Side-chain replacements in a minibinder modelled against a bacterial Rrf2 family transcriptional regulator

Target sequence: MVLNIGTMRLTKKAEYAIRAMIALGRAGDQPVTIQRIATSQGLPKKFLEQILLALKAQGLVESHAGPHGGYRLARPTESISLADILNAVGDRLASRAGKRSRSSTGSSTLETLLEDIRRCVSAKTRQISLAQLCENSTTEKQVEELMWYI

Starting binder sequence (74 residues): SRALARRLYNMTMRRAEALAAQGDFTGTPSQQEDRFEMLAEDVIYELIPDDFEADAYIEISLRRFRRYLEALAQ

Backbone model:
């Protein structure tokens, strides 16, 4: 019998969204152009636009027009969780999207175990703040990124 | 199944080719792999309800795409 605990894998979209949110969190109140985010992260610009629109739609970032414009966080890093980011881009770790379990292959006991494990993962993503993500990478990398963008 | 895996890859590749024809699938091989993976996620998670099975098909599609890119580099 093989225990199916689902995927622990982040989607590529979620990976880029987390990186973009960290970059914005480290910029403080300074708006960051999409080009600067794209260049620093090695992200495809066109896909980054789609990600930023999704984050904006969920109230995580705001955009500002004009020559000094760009994107910045809409809320403090302490008030944004990893789960907020994942939900904004529809990642399965937050998994309240309409994906169905294969009911024909699972017993009620096995389905309950998998659901309990999935809930633990989801709960952990709610406990991790963007502030923590920004702090955990604060050494040389954060300083270089900020200086490069100035 | 192998037939399903090939069908899912072909569906993803067709979308990538449509974007390329519009000039919207450009970049380095690494960027193209990321773009292909995002397209495969869109196609396969919609069609395959089981998350573990879907992830396996995405991995198979990505391996095929990497081989395709390697062949182009020759």
């Amino acid at each position: 019998m093989v225990l199916n605990i689902g995927t622990m894998r982040l989607t590529k979209k979620a990976e880029y969204a987390i990186r973009a949110m960290i970059a914005l969190g480290r910029a403080g109140d300074q708006p960051v152009t999409i080009q600067r985010i794209a260049t620093s992260q090695g992200l495809p610009k066109k896909f980054l636009e789609q990600i930023l629109l999704a984050l904006k739609a969920q109230g995580l970032v705001e955009s500002h027009a004009g020559p000094h414009g760009g994107y910045r966080l809409a809320r403090p890093t302490e008030s944004i969780s990893l789960a907020d980011i994942l939900n904004a881009v529809g990642d399965r770790l937050a998994s309240r999207a309409g994906k169905r379990s294969r009911s024909s292959t699972g017993s009620s006991t096995l389905e309950t175990l998998l659901e309990d494990i999935r809930r633990c993962v989801s709960a952990k993503t709610r406990q991790i703040s963007l502030a923590q993500l920004c702090e955990n990478s604060t050494t040389e990398k954060q300083v270089e990124e900020l200086m490069w963008y100035i | 199944s192998r037939a399903l895996a090939r069908r899912l890859y072909n569906m993803t590749m067709r979308r990538a080719e449509a974007l390329a024809a519009q000039g919207d699938f450009t970049g380095t091989p690494s960027q193209q792999e990321d773009r292909f993976e995002m397209l495969a996620e869109d196609v396969i998670y919609e069609l395959i309800p089981d998350d573990f099975e879907a992830d396996a098909y995405i991995e198979i599609s990505l391996r095929r795409f990497r081989r395709y890119l390697e062949a182009l580099a020759q």

In the starting model, the binder met the target mainly through its second helix. The site combined basic target residues (R9, K12, K13, K46 and R92) with T11 and the aromatic rings of Y16 and F47. Binder D24, from a loop, and D51, from helix 3, added salt bridges to target K46 and R92, respectively. All structures and effects described here were computed, and none was checked by experiment. Each variant was made from, and compared with, the best design up to that point, termed the parent sequence.

1. D50E lengthened an acidic residue in a binder loop, where the aspartate only grazed target R100 and R102. The predicted effect was negative, and the variant could not be placed on the target with confidence. The marginal contacts of D50 did not explain this sensitivity to one added methylene group.

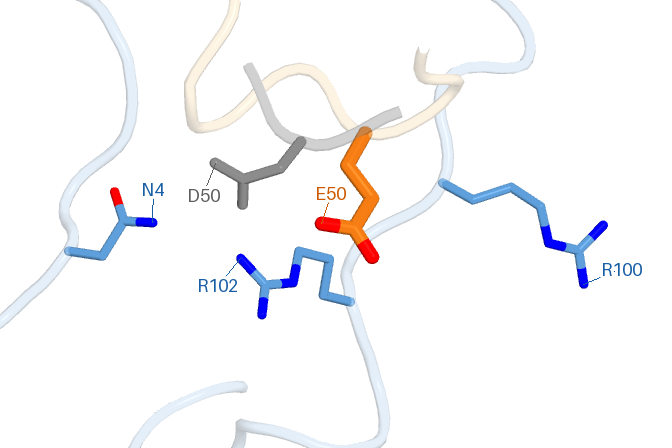
D50E, laid onto the parent's pose near target N4, R100 and R102, with the old side chain in gray, the new one in orange and target residues in blue. Here and below, any dashes link polar atoms that lie close in one sampled model; the text counts only contacts that most of the models share.

2. R35M replaced a helix 2 arginine that lay against target F47. The modelled interface improved greatly, and this variant became the parent sequence. M35 packed against both P44 and F47 of the target. The binder also shifted, bringing its L19 and F25 onto F47 and its Q31 onto target G42. A flexible, uncharged side chain probably suited this nonpolar patch better than arginine, and removing a positive charge near a lysine-rich surface may also have helped.

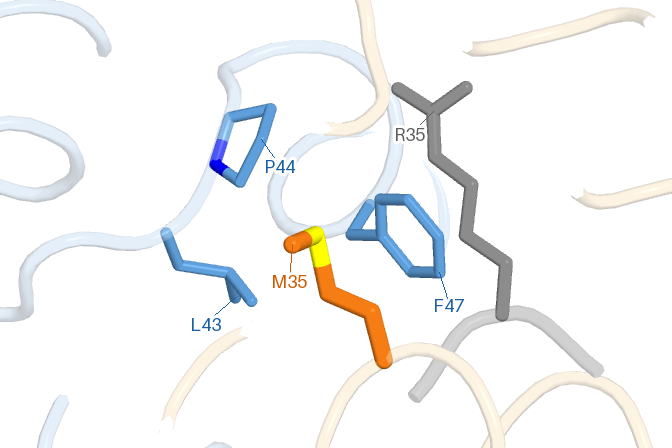
R35M with target L43, P44 and F47.

3. D34T altered a helix 2 aspartate that packed against target K12 and Y16, forming a salt bridge to the lysine and a hydrogen bond to the tyrosine. The replacement was disfavored by the calculation. T34 retained only the packing against Y16, while binder M38 lost contact with target K13 and binder D55 with target T7. A neutral hydroxyl was apparently a poor substitute for a carboxylate positioned to pair with K12.

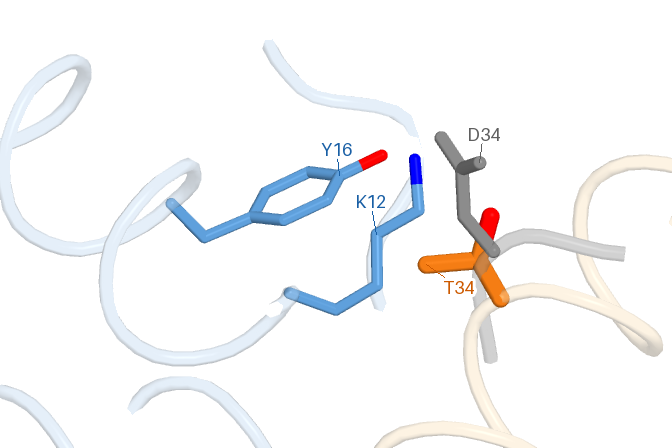
D34T with target K12 and Y16.

4. E41Q exchanged a carboxylate for an amide in helix 2. In the parent, E41 rested on target T11 and K12 and accepted hydrogen bonds from the backbone of K12 and K13. This replacement was expected to reduce affinity. Q41 still touched T11 but made neither backbone bond, and binder D24 parted from target K46. Glutamine has about the same reach as glutamate, so the likely deficit was the charged group, a stronger acceptor for backbone NH groups.

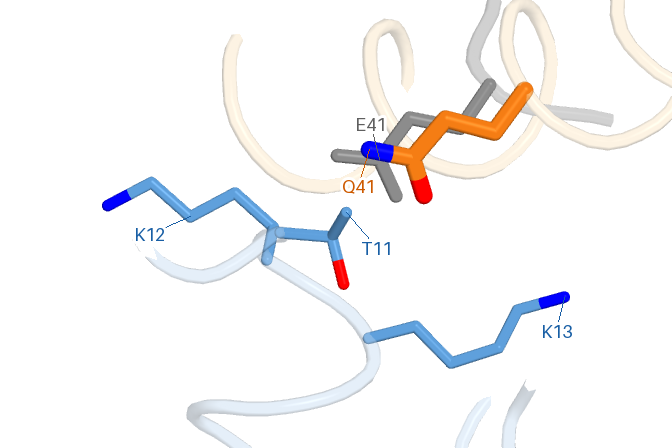
E41Q with target T11, K12 and K13.

5. L39S put a small polar residue in place of a helix 2 leucine that packed against target F47. The modelled interface deteriorated. S39 hardly reached the ring, and the contacts of binder F25 with F47 and binder D24 with target K46 disappeared. Serine probably offered too little nonpolar surface to cover the phenylalanine.

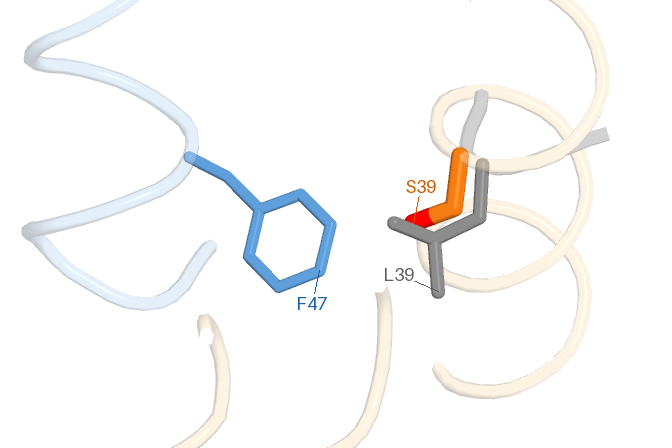
L39S with target F47.

6. L39W introduced the largest aromatic side chain at the same position, where leucine contacted F47. It was predicted to be strongly deleterious. W39 had no persistent contact with the target, binder L19 and F25 both left F47, and the D24 contact with K46 was lost. The indole may have been too bulky to fit among the binder residues gathered around F47.

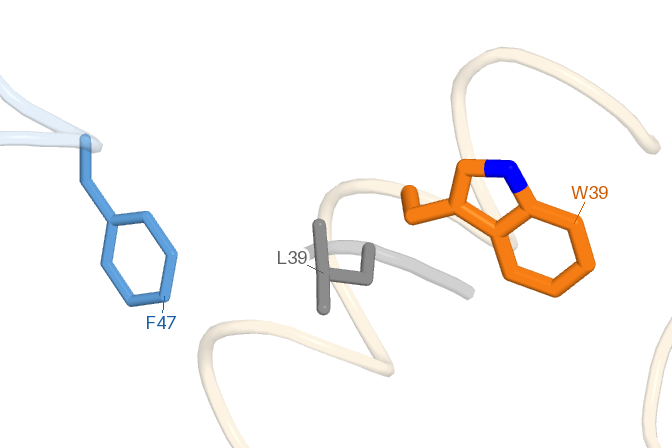
L39W with target F47.

7. E41D kept the negative charge but shortened the side chain that lay on target T11 and K12 and bonded to the backbone of K12 and K13. The calculation disfavored this variant. D41 gave up those contacts and formed a salt bridge with target R92 instead. Taken with E41Q, this suggested that the backbone site required both the charge and the length of glutamate, and that an ion pair elsewhere did not compensate.

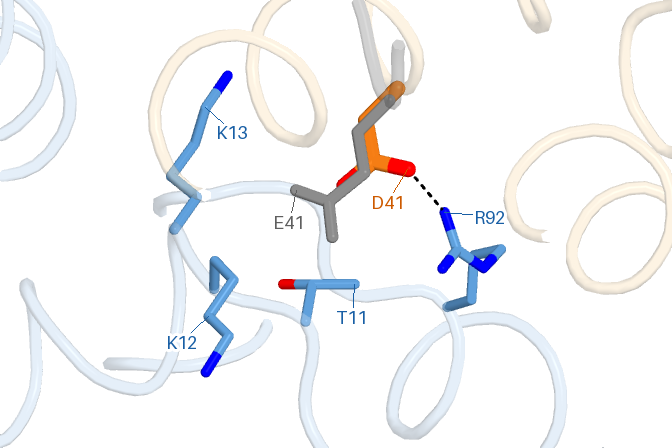
E41D with target T11, K12, K13 and R92.

8. E37Y placed an aromatic ring at a helix 2 position where glutamate packed against target K12. The predicted effect was strongly negative. Y37 still lay against K12, although binder F25 lost its contact with target F47. Removing an acid from the vicinity of target R9 and K12 may have been costly, but the contact changes alone did not account for the size of the effect.

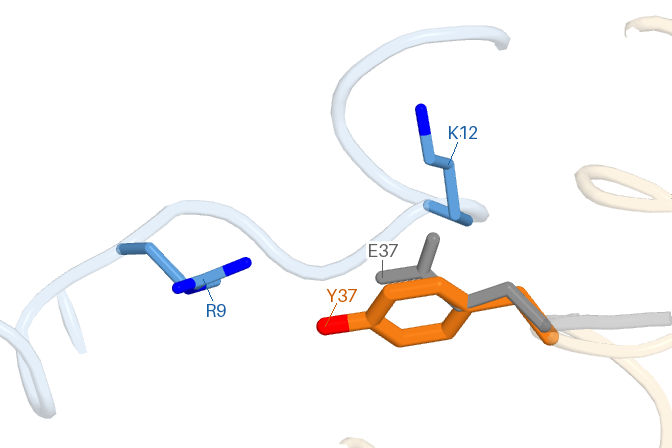
E37Y with target R9 and K12.

9. D34E extended by one carbon the aspartate that formed a salt bridge with target K12 and a hydrogen bond with Y16. Affinity was expected to fall sharply. E34 kept the hydrogen bond and still touched K12, but the salt bridge and the packing on Y16 were gone, as were the contacts of binder Q31 with target G42 and binder D55 with target T7. Charge alone was therefore insufficient, probably because the longer chain misplaced the carboxylate.

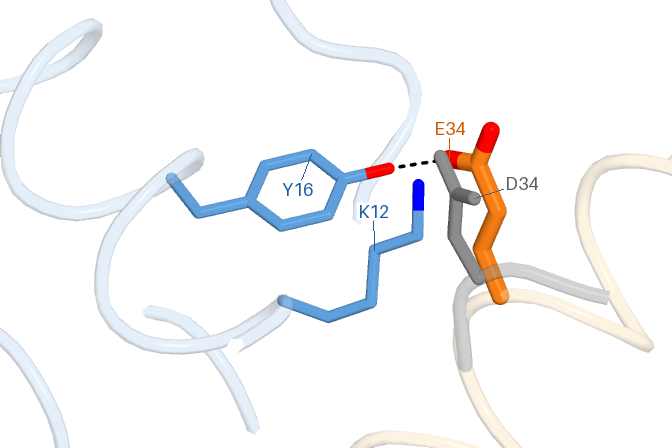
D34E with target K12 and Y16.

10. L39Y substituted a phenolic ring for the leucine lying against target F47. The modelled interface deteriorated markedly. Y39 maintained contact with F47, and binder F52 gained contacts with target I5 and G6, but binder F25 and D24 separated from F47 and K46, respectively. As with tryptophan, a large, rigid ring seemed to disturb the surrounding packing, and the new contacts did not offset this.

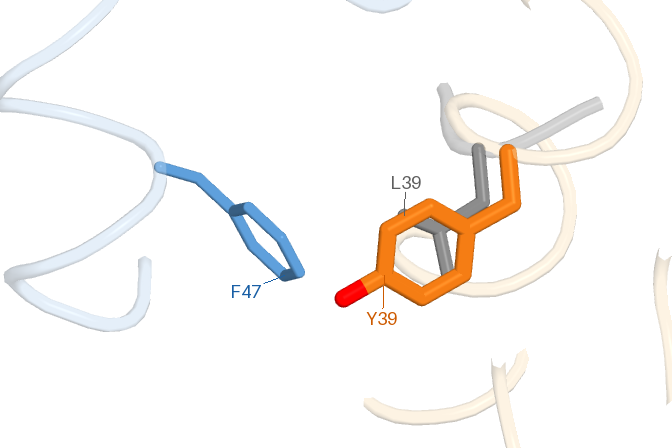
L39Y with target F47.

11. D34I introduced a branched hydrocarbon side chain in place of the aspartate that engaged target K12 and Y16. The replacement was predicted to be deleterious. I34 packed against Y16 alone, the salt bridge between binder D51 and target R92 was lost, and binder D55 left target T7. Threonine, glutamate and isoleucine had each forfeited the salt bridge to K12, pointing to that interaction as a likely reason for the preference for aspartate.

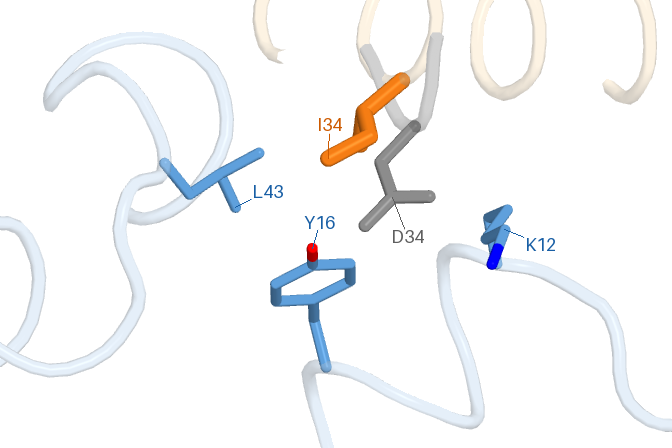
D34I with target K12, Y16 and L43.

12. L39F exchanged the leucine next to target F47 for a purely nonpolar aromatic residue. It was disfavored by the calculation, though less severely than tyrosine or tryptophan. F39 packed against F47, but binder F25 no longer did, and binder E41 lost its hydrogen bond to the backbone of target K13. With serine and all three of these aromatic residues inferior to leucine, the position appeared to select for size and shape as well as hydrophobicity.

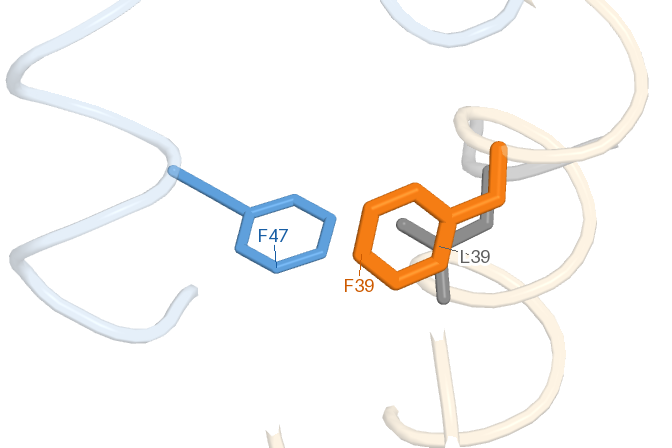
L39F with target F47.

13. M38Y changed a helix 2 methionine at the center of the interface, in contact with target K12, K13, Y16, L43 and F47. The replacement was expected to enhance affinity, and the variant, now carrying R35M+M38Y, became the parent sequence. Y38 kept all of these partners except L43. Elsewhere, binder F25 left F47, binder Q31 left target G42, and binder D34 lost its hydrogen bond to Y16, so these contacts were evidently dispensable in this context. A broad ring may have fitted better between the lysine chains and the aromatic residues, although no new contact explained the gain.

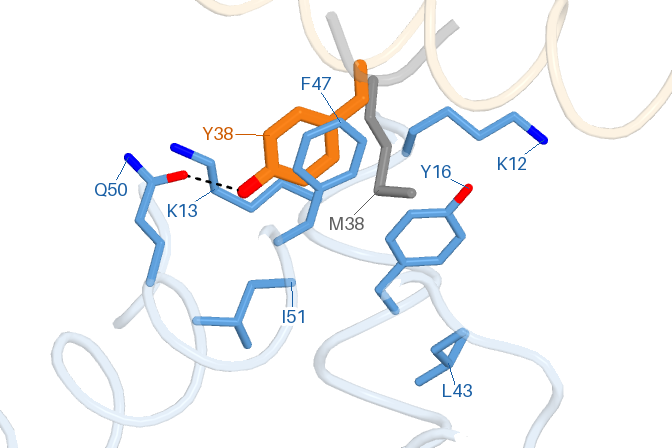
M38Y with target K12, K13, Y16, L43 and F47.

14. P49E added an acid to a binder loop, replacing a proline that only brushed target R92 and K99. The predicted effect was neutral, and the parent was retained. E49 made glancing contact with R92 and formed no salt bridge. Negative charge near the basic surface seemed to offer little without a well-placed partner.

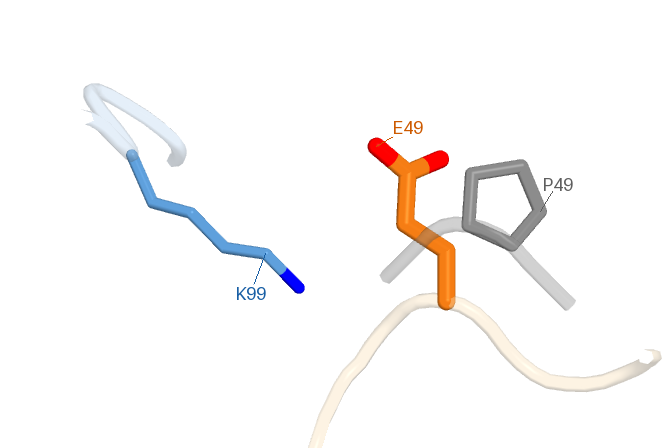
P49E with target K99.

15. Y38H put a smaller, more polar ring in place of the tyrosine packed against target K12, K13, Y16 and F47. The calculation strongly disfavored it and yielded no reliable binding arrangement, so the contacts of H38 could not be assigned. Because both methionine and tyrosine had been accommodated, the position probably depended on a sizeable nonpolar surface more than on aromaticity itself.

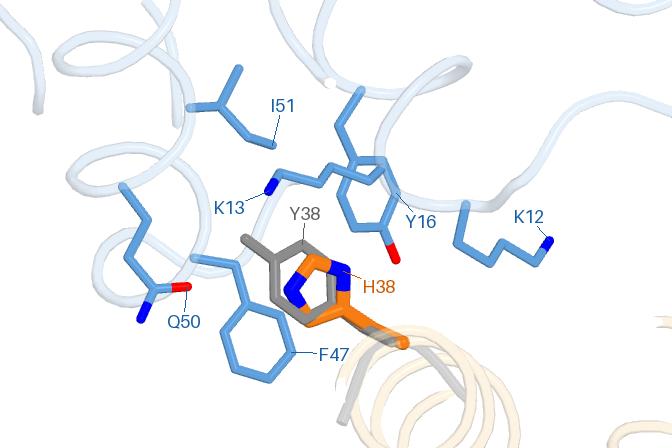
Y38H with target K12, K13, Y16 and F47.

16. L72A truncated a leucine near the end of helix 3 that made no lasting contact with the target. The modelled interface was essentially unchanged, and the replacement was not carried forward. A72 likewise stayed clear of the target, consistent with a position outside the binding surface.

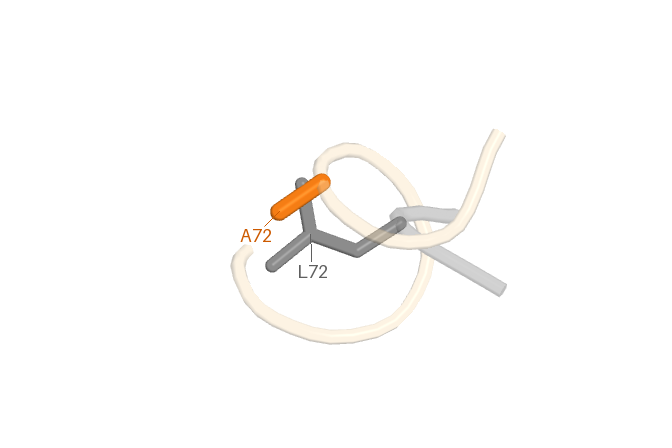
L72A, with no target residue close enough to be drawn.

17. R2D reversed a charge at the start of helix 1, where the arginine had no stable partner on the target. It was predicted to be neutral, and the parent was kept. D2 also found no partner, suggesting that a charge this far from the site mattered little.

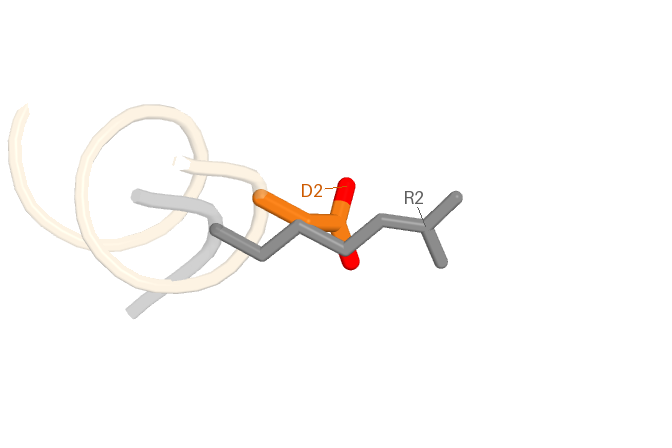
R2D, with no target residue close enough to be drawn.

The best design overall was R35M+M38Y. It was strongly favored over the starting binder by the calculation, and its interface was predicted with confidence.

Final binder sequence: SRALARRLYNMTMRRAEALAAQGDFTGTPSQQEDMFEYLAEDVIYELIPDDFEADAYIEISLRRFRRYLEALAQ

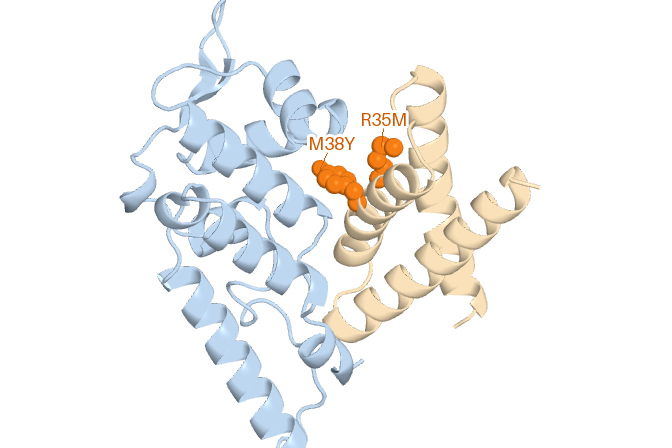
The final complex, with the target in pale blue, the binder in pale orange and the side chains changed by R35M+M38Y as orange spheres.

For this target, the predictions favored a helix presenting a nonpolar patch beside precisely placed acids. Binder M35, Y38 and L39, together with L19 from helix 1, covered target F47. The preferred side chains were methionine over arginine at 35, tyrosine at 38, where it also met target K12, K13 and Y16, and a medium-sized aliphatic leucine at 39.

Among the binder's acids, the predictions favored aspartate at 34, paired with target K12, and glutamate at 37 and 41. In the final model both glutamates formed salt bridges with target R9, and E41 also bonded to the backbone of K12. Binder D42 paired with target K13, binder D51 with target R92 and R96, and binder Y45 rested on target T11, although these three positions were not varied.

The calculations argued against removing the acids at 34, 37 or 41, interchanging aspartate and glutamate at 34, 41 or 50, placing serine or a large aromatic residue at 39, and using histidine at 38. The replacements tried at the peripheral or distant positions 2, 49 and 72 offered no predicted benefit.